# Mutations in an antibody Fv directed at ribonuclease VapC

The target is VapC, a ribonuclease of the kind found in toxin–antitoxin systems. Its site is largely helical, with hydrophobic side chains flanked by acidic and basic ones.

Target sequence: MILIDSSAWIEFLRDTGSPTCERVSAILDSEVAVCDAIRMEVLAGARDENHLVSLRRLLARGVLLPTTPAHYEDAAALYRRCRRNGETVRKLIDCLIAAHAISEGIPVLHADEDFETLARHTALTIAR

Starting Fv: VH: EVTLKESGPALVKPTQTLTLTCTFSGFSDDVDYYSVGWIRQPPGKALEWLANIDDDDKKSYNPSLKNRLTISKDTSKNQVVLTMTNMDPVDTATYYCARKDDIPSVVWGQGTMVTVSS VL: DIQMTQSPSSLSASVGDRVTITCLASEDVYLRLAWYQQKPGKAPKLLIYAALVLQSGVPSRFSGSGSGTDYTLTISSLQPEDFATYYCQQSKYGIYTFGGGTKVEIK

Predicted structure:
């Protein structure tokens, strides 16, 4: 199972033809994961109600990982671990997403350097 | 409001080279930020994709026409240029350029009719 | 090369009818599929992308479905403005292939 970050969803939705776009499309028929932080970021891009409903249907193909208070505490610890090693994750929400991936023992598929930073200093693994 | 406009000759003789230009107009659009493609449609027939150039200058071509097509960006003129060699009467079509926006949408030009005849 | 077989090539329907158009790909296109509407003398208009997602401004009577090689565009209740030619397009590996089109005509 692979956790698809919002940056990777965007590559697929924009049909960029990037390696990330191709990888997302290839795994959508297998078991993929999504968390509410990812849903929030993707759904925020909707331009009207019908567009929103159709994006919601697309994301419903993934297994929803419920977010708990522990995920937020873990995200803070991941951020601080990167800082102690001399690197700053740009977005705290990427730490929350990484906390989900680490707790499930699954890799993240992404197009955002924050996850490479996290992978260097934490138990996060990257789907390549 | 963003518009694309195709320009080029309306008439081309067989064996000649067709050069078509897609010009961006409207807001502060920069051809370097967008993926741009060319599509043609013979009268009464289906759409046929020709070529694409992305924001990284990565080019792709319809494999059946690859030897005849060249796509490029001219950033100084905010244009995308398509060249198609060895034109034949079967290449008579309306030629469209199209652009992908960062919100998943596609903006099409109005199309330009190119007739290939002796 | 990925071949796209679109069916039917034409159909006649009345306002209010449910219309279904299909595209069959020669190989799995992994939801990399779009649907376009084209009216005579006009450029195509994107309706659906990623096989399932409505473009903004597209009415909810349009829907996309399918996976793998088999994809469907459905119009749940045909309106007078829906008489047009419809095209599917796959985009796997940055190579774009259109279906042959489906002309939807008034009965």
């Amino acid at each position: 199972m692979i956790l698809i970050d919002s940056s990777a969803w965007i590559e697929f939705l924009r049909d960029t033809g990037s390696p990330t776009c191709e990888r997302v499309s290839a795994i959508l028929d297998s078991e993929v994961a999504v968390c509410d932080a990812i849903r929030m970021e993707v759904l925020a891009g909707a331009r009207d109600e019908n567009h929103l409903v159709s994006l919601r249907r697309l994301l419903a193909r993934g297994v929803l990982l419920p977010t708990t208070p522990a995920h937020y505490e873990d995200a803070a610890a991941l951020y601080r671990r990167c800082r102690r090693n001399g690197e700053t994750v740009r977005k705290l929400i990427d730490c929350l997403i990484a906390a989900h991936a680490i707790s499930e023992g699954i890799p993240v598929l992404h197009a955002d350097e924050d996850f490479e930073t996290l992978a260097r200093h934490t138990a996060l693994t990257i789907a390549r | 409001e963003v518009t694309l406009k195709e320009s080029g000759p309306a008439l081309v003789k067989p064996t000649q080279t067709l050069t078509l230009t897609c010009t961006f107009s409207g807001f502060s659009d920069d051809v370097d930020y967008y993926s741009v493609g060319w599509i043609r449609q013979p009268p009464g027939k289906a759409l046929e994709w020709l070529a694409n150039i992305d924001d990284d200058d990565k080019k792709s071509y319809n494999p059946s026409l690859k030897n005849r097509l060249t796509i490029s960006k001219d950033t100084s003129k905010n244009q995308v240029v398509l060249t198609m060699t060895n034109m034949d009467p079967v290449d008579t079509a309306t030629y469209y350029c199209a652009r992908k926006d960062d919100i998943p949408s596609v903006v099409w030009g109005q199309g330009t009719m190119v007739t290939v005849s002796s | 090369d990925i071949q796209m077989t679109q069916s039917p090539s034409s159909l006649s329907a009345s306002v209010g009818d449910r219309v279904t158009i299909t595209c069959l790909a020669s190989e799995d296109v992994y939801l990399r599929l779009a649907w376009y509407q084209q009216k005579p003398g006009k450029a195509p208009k994107l309706l659906i992308y990623a096989a399932l997602v409505l473009q903004s401004g597209v009415p909810s009577r349009f829907s996309g479905s399918g996976s793998g090689t088999d994809y469907t565009l459905t119009i749940s209740s045909l309106q007078p403005e829906d008489f047009a030619t419809y095209y599917c397009q796959q985009s796997k590996y940055g190579i774009y292939t259109f279906g042959g089109g489906t002309k939807v005509e008034i009965k």

Residues are numbered sequentially along each chain, and antibody residues are labelled heavy or light. All structures and binding outcomes are computational estimates, and none has been measured.

## Light Met52

With methionine in place of light Leu52, predicted binding is better than that of the starting design. In CDR-L2, leucine only grazes target Ser54, Leu58 and Arg61, whereas methionine rests against target Arg57 and Leu58. Closer packing may explain the gain, and this candidate becomes the baseline.

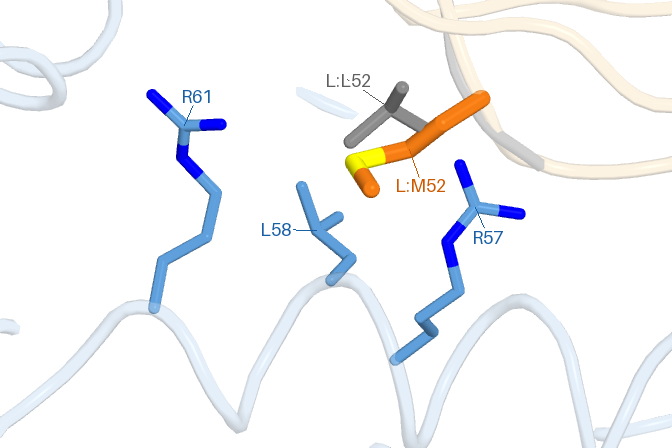
Methionine in place of light Leu52 beside target Arg57, Leu58 and Arg61, with the old side chain gray, the new orange and the target blue. Only one of the repeated predictions is pictured each time, with dashes for its possible hydrogen bonds; some don't hold up in repeat predictions, and the text doesn't count them.

## Heavy Gln104, light Gln32 and Glu52

Glutamine in place of both heavy Pro104 and light Arg32, with glutamate in place of light Met52, is predicted to make the Fv bind far worse. No reliable pose emerges. Removing the arginine's salt bridges to target Asp15 and Glu22 is one plausible cause.

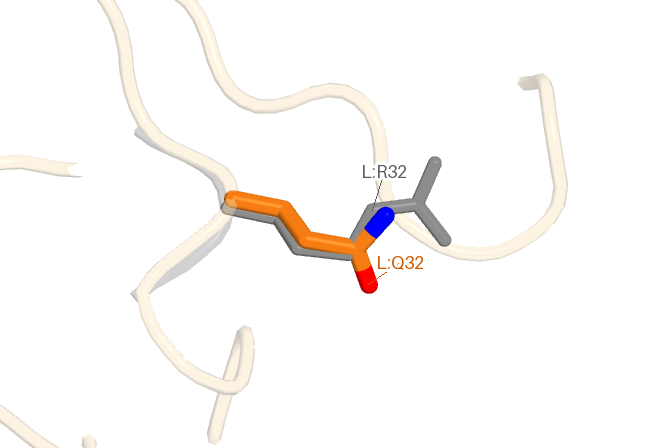
Glutamine in place of light Arg32, with the old binder overlaid on the new pose.

## Light Asn49, Val52 and Met96

Asparagine in place of light Tyr49, valine in place of light Met52 and methionine in place of light Tyr96 greatly weaken modelled binding. Framework position 49 trades packing against target Leu13 and a hydrogen bond to target His51 for a bond to the Leu13 backbone. Valine reaches target Leu58 but not Arg57, and position 96 loses its marginal contact with target Asp15.

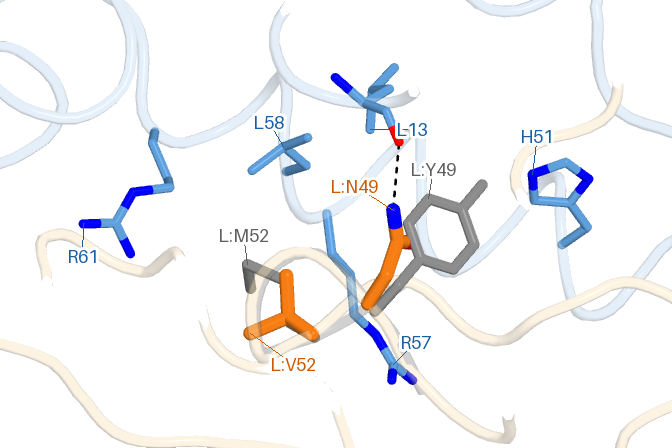
Light Val52 and Asn49 with target Leu13, His51, Arg57, Leu58 and Arg61.

## Light His32, Glu52 and His92

With histidine in place of light Arg32 and Lys92, and glutamate in place of light Met52, computed binding deteriorates sharply. The candidate cannot be placed with confidence. It gives up positive charge near target Glu22 and a hydrophobic partner for target Leu58, and either could matter.

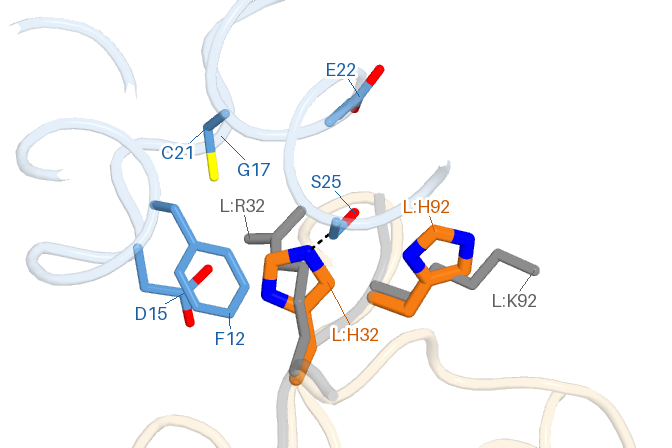
Light His32 and His92 with target Phe12, Asp15, Glu22 and Ser25.

## Heavy Glu32

Glutamate in place of heavy Asp32 seems to do nothing to predicted binding. Neither CDR-H1 residue holds a steady target contact here, and the baseline stands.

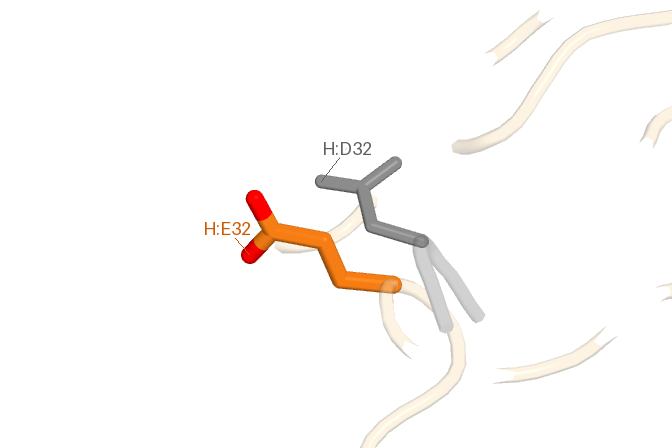
Glutamate in place of heavy Asp32.

## Heavy Gln104, light Thr30 and Arg56

With glutamine in place of heavy Pro104, threonine in place of light Tyr30 and arginine in place of light Ser56, expected binding is worse than the baseline's. Glutamine meets target His51, while threonine hydrogen-bonds to target Ser25 but loses Ala26. The new arginine lies against target Arg47, so repulsion may contribute.

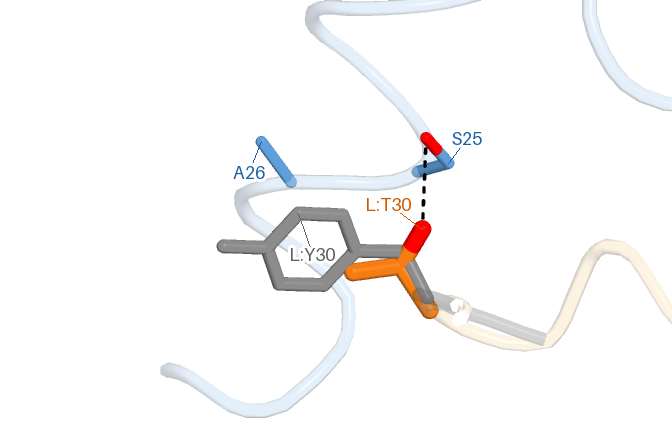
Light Thr30 with target Ser25 and Ala26.

## Light Thr54, Tyr91 and Arg93

Threonine in place of light Leu54, tyrosine in place of light Ser91 and arginine in place of light Tyr93 make the modelled Fv bind worse. The pose changes, which obscures the cause. Threonine bonds to target Arg57 instead of Ser54, and arginine pairs with target Glu22, but position 91 loses its hydrogen bond to target Asp15.

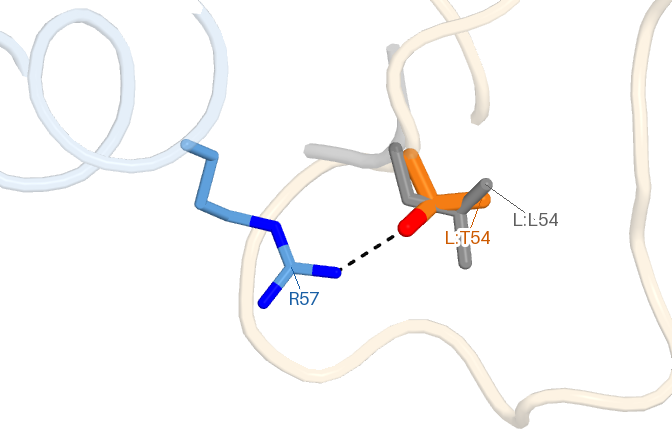
Light Thr54 with target Arg57, the old binder overlaid on the new pose.

## Light Val30 and Leu32

Valine in place of light Tyr30 and leucine in place of light Arg32 severely weaken predicted binding. Both CDR-L1 residues still touch target Ser25, and leucine adds target Phe12, but the salt bridges to target Asp15 and Glu22 disappear. Backbone hydrogen bonds from heavy Asp102 and light Tyr93 also go. Hydrophobic contact appears a poor substitute for charge pairing here.

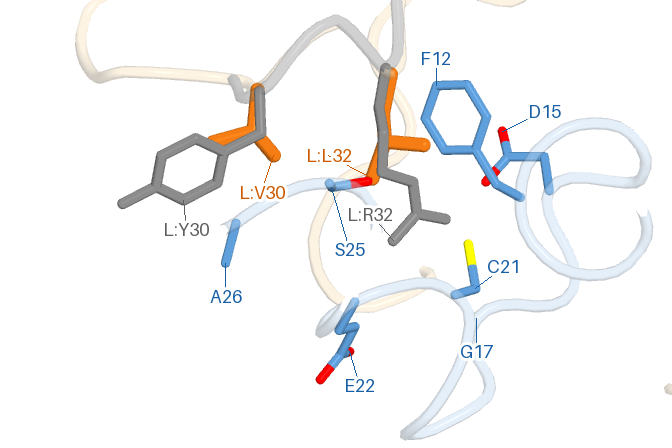
Light Leu32 and Val30 with target Phe12, Asp15, Glu22, Ser25 and Ala26.

## Light Trp50 and Asn91

With tryptophan in place of light Ala50 and asparagine in place of light Ser91, computed binding falls steeply. In the baseline, alanine sits against target Phe12 and serine hydrogen-bonds to target Asp15. Larger side chains may not fit, although there is no dependable pose to show it.

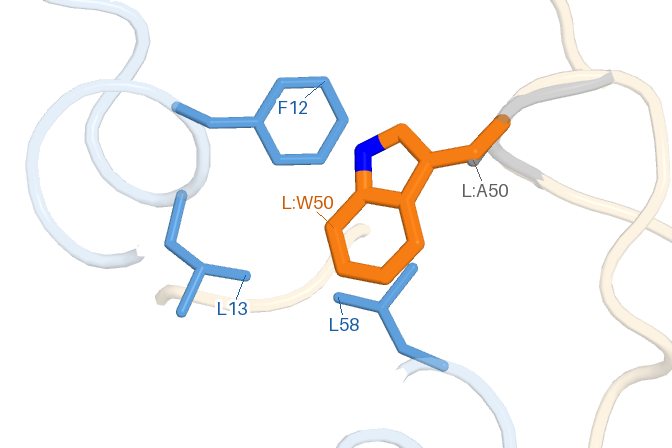
Light Trp50 with target Phe12, Leu13 and Leu58, the old binder overlaid on the new pose.

## Heavy Pro105

Proline in place of heavy Ser105 seems to hurt predicted binding. Neither residue steadily contacts the target, but nearby heavy Asp102 loses its backbone hydrogen bond to target Arg14. Proline may act indirectly by constraining CDR-H3.

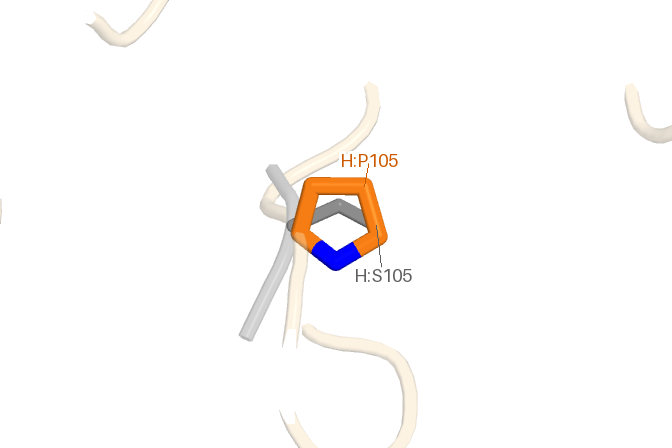
Proline in place of heavy Ser105.

## Light Lys30, Lys32 and Leu52

With lysine in place of light Tyr30 and Arg32, and leucine in place of light Met52, modelled binding is worse than the baseline's. Light Lys32 keeps both salt bridges, and all three positions retain their packing. One backbone hydrogen bond forms with target Ser25, and another, from light Tyr93 to target Glu22, is lost. These contacts do not clearly explain the decline.

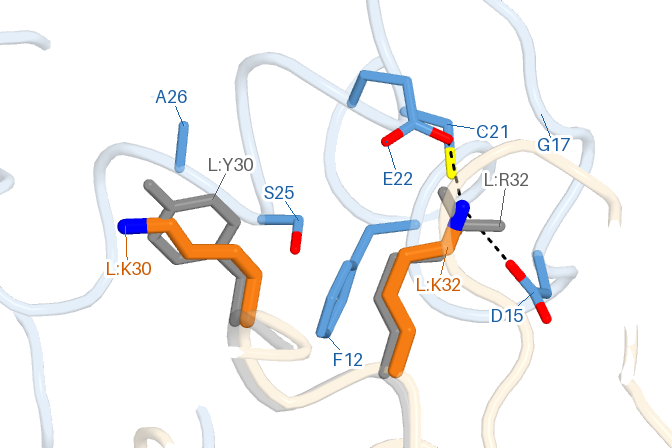
Light Lys32 and Lys30 with target Phe12, Asp15, Glu22, Ser25 and Ala26.

## Heavy Gln104, light His30 and Phe31

Glutamine in place of heavy Pro104, histidine in place of light Tyr30 and phenylalanine in place of light Leu31 are predicted to make the Fv bind better. Where leucine touches only target Leu28, the aromatic ring also reaches target Phe12, Asp29 and Arg61. Histidine preserves contact with target Ser25 and Ala26, glutamine skims target Arg47, and heavy Lys100 loses its bond to the target Asp15 backbone. The ring's broader packing is a plausible cause, though not isolated. All three mutations enter the baseline.

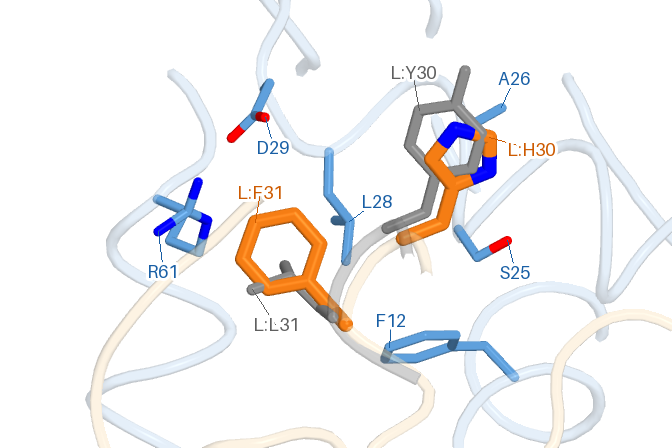
Light Phe31 and His30 with target Phe12, Ser25, Ala26, Leu28, Asp29 and Arg61.

## Heavy Glu32 and light Asp55

Glutamate in place of heavy Asp32 and aspartate in place of light Gln55 have no appreciable effect on computed binding. Neither position steadily engages the target before or after, though heavy Lys100 regains its bond to the target Asp15 backbone. Neither mutation is kept.

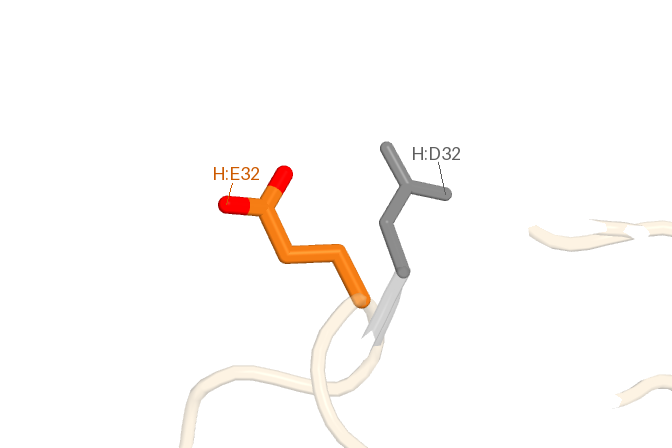
Glutamate in place of heavy Asp32.

## Light Asn93

With asparagine in place of light Tyr93, expected binding persists essentially unchanged. A glancing CDR-L3 contact with target Glu22 becomes a backbone hydrogen bond, and light Arg32 and heavy Lys100 also gain contacts. These additions bring no evident benefit, and the baseline stays.

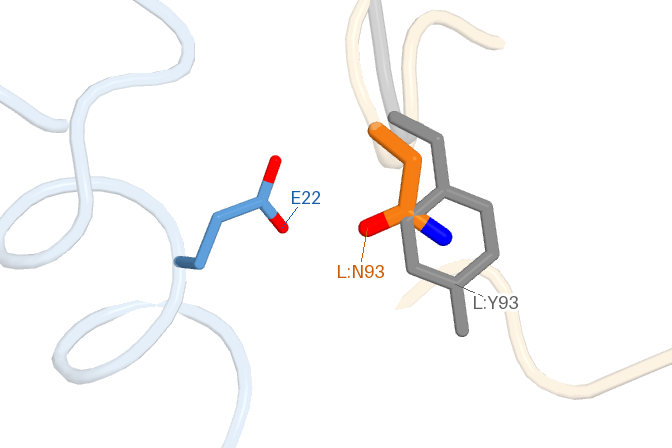
Light Asn93 with target Glu22.

## Light Asn93 and Arg96

Asparagine in place of light Tyr93, together with arginine in place of light Tyr96, seems to help predicted binding. Asparagine again bonds to target Glu22, while arginine forms a salt bridge with target Asp15, which tyrosine scarcely reaches. Since the asparagine alone is neutral, the gain points to the arginine and probably its charge pairing. Both are carried forward.

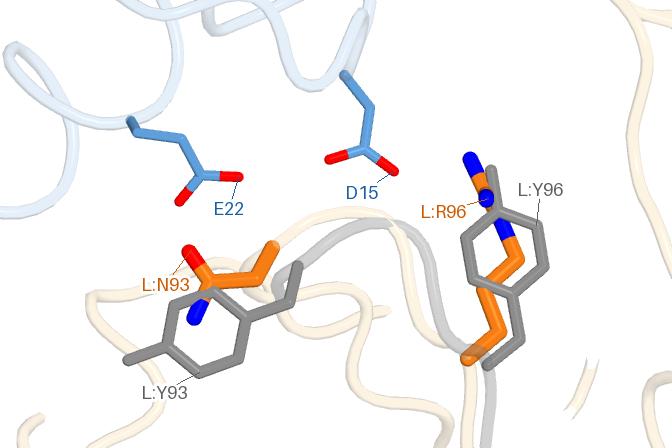
Light Asn93 and Arg96 with target Asp15 and Glu22.

## Light Gln53

With glutamine in place of light Val53, modelled binding is far worse than the baseline's. Valine nestles against target Leu55 and Leu58. Glutamine adds hydrogen bonds to target Ser54 and the Leu55 backbone, but light Tyr49 and Met52 lose their packing against target Leu13 and Leu58, respectively. The longer, polar side chain probably disrupts this hydrophobic cluster.

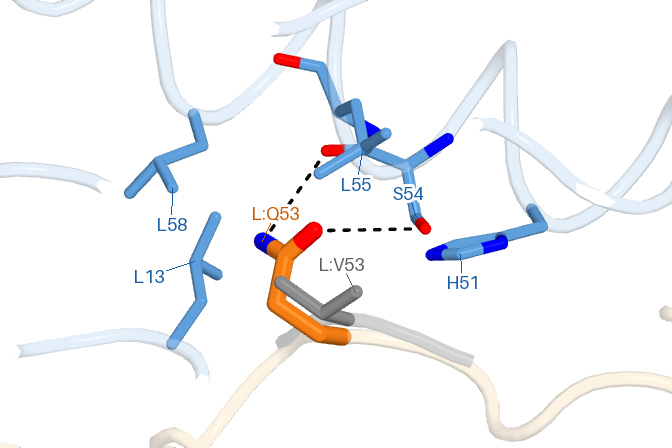
Light Gln53 with target Leu13, His51, Ser54, Leu55 and Leu58.

## Heavy Phe58, light Phe49 and Asp91

Phenylalanine in place of both heavy Lys58 and light Tyr49, with aspartate in place of light Ser91, is predicted to make the Fv bind far worse. The phenylalanines forfeit hydrogen bonds to the target's Thr16 backbone and His51, and aspartate sets a negative charge beside target Asp15. New polar contacts from heavy Lys100 and Gln104 apparently fail to compensate, and the mutations' separate effects are unresolved.

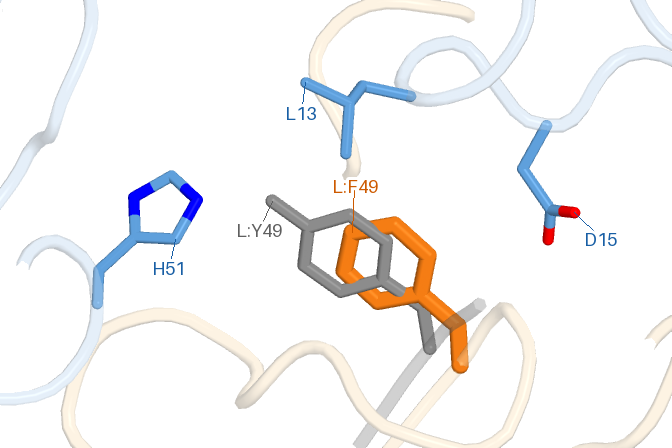
Light Phe49 with target Leu13, Asp15 and His51.

## The resulting design and the site's preferences

The best candidate carries heavy Gln104 and light His30, Phe31, Met52, Asn93 and Arg96. It is predicted to bind far better than the starting Fv, through a confidently modelled interface.

Final Fv: VH: EVTLKESGPALVKPTQTLTLTCTFSGFSDDVDYYSVGWIRQPPGKALEWLANIDDDDKKSYNPSLKNRLTISKDTSKNQVVLTMTNMDPVDTATYYCARKDDIQSVVWGQGTMVTVSS VL: DIQMTQSPSSLSASVGDRVTITCLASEDVHFRLAWYQQKPGKAPKLLIYAAMVLQSGVPSRFSGSGSGTDYTLTISSLQPEDFATYYCQQSKNGIRTFGGGTKVEIK

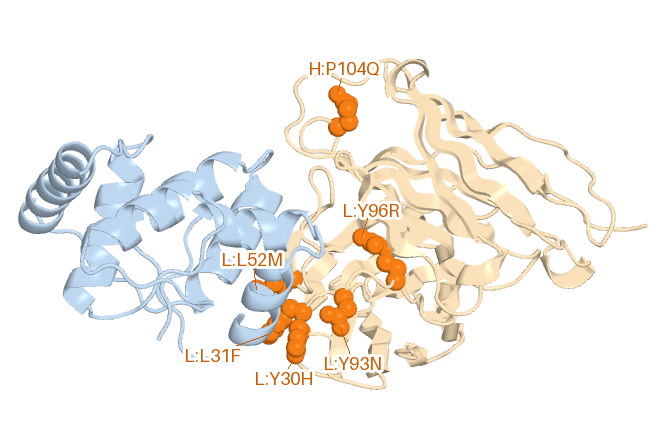
The final complex, with the target pale blue, the binder pale orange and side chains that differ from the start as orange spheres.

The predictions favor an interface carried mainly by the light chain, supported by heavy-chain loops at target Arg14, Thr16 and Arg47. Target Asp15 and Glu22 are best met by arginines at light 32 and 96, with a small hydrogen-bonding serine at light 91. The hydrophobic surface of target Phe12, Leu13, Leu28, Leu55 and Leu58 suits light Phe31, Tyr49, Ala50, Met52 and Val53. Evidence is most direct at light 52, 53 and 96, as the other preferences rest on combined mutations.

The predictions disfavor proline at heavy 105 and glutamine at light 53, despite the latter's extra hydrogen bonds. Less directly, they argue against replacing light Arg32, adding bulk at light 50 or 91, putting glutamate at light 52, and placing like charges beside target Asp15 or Arg47.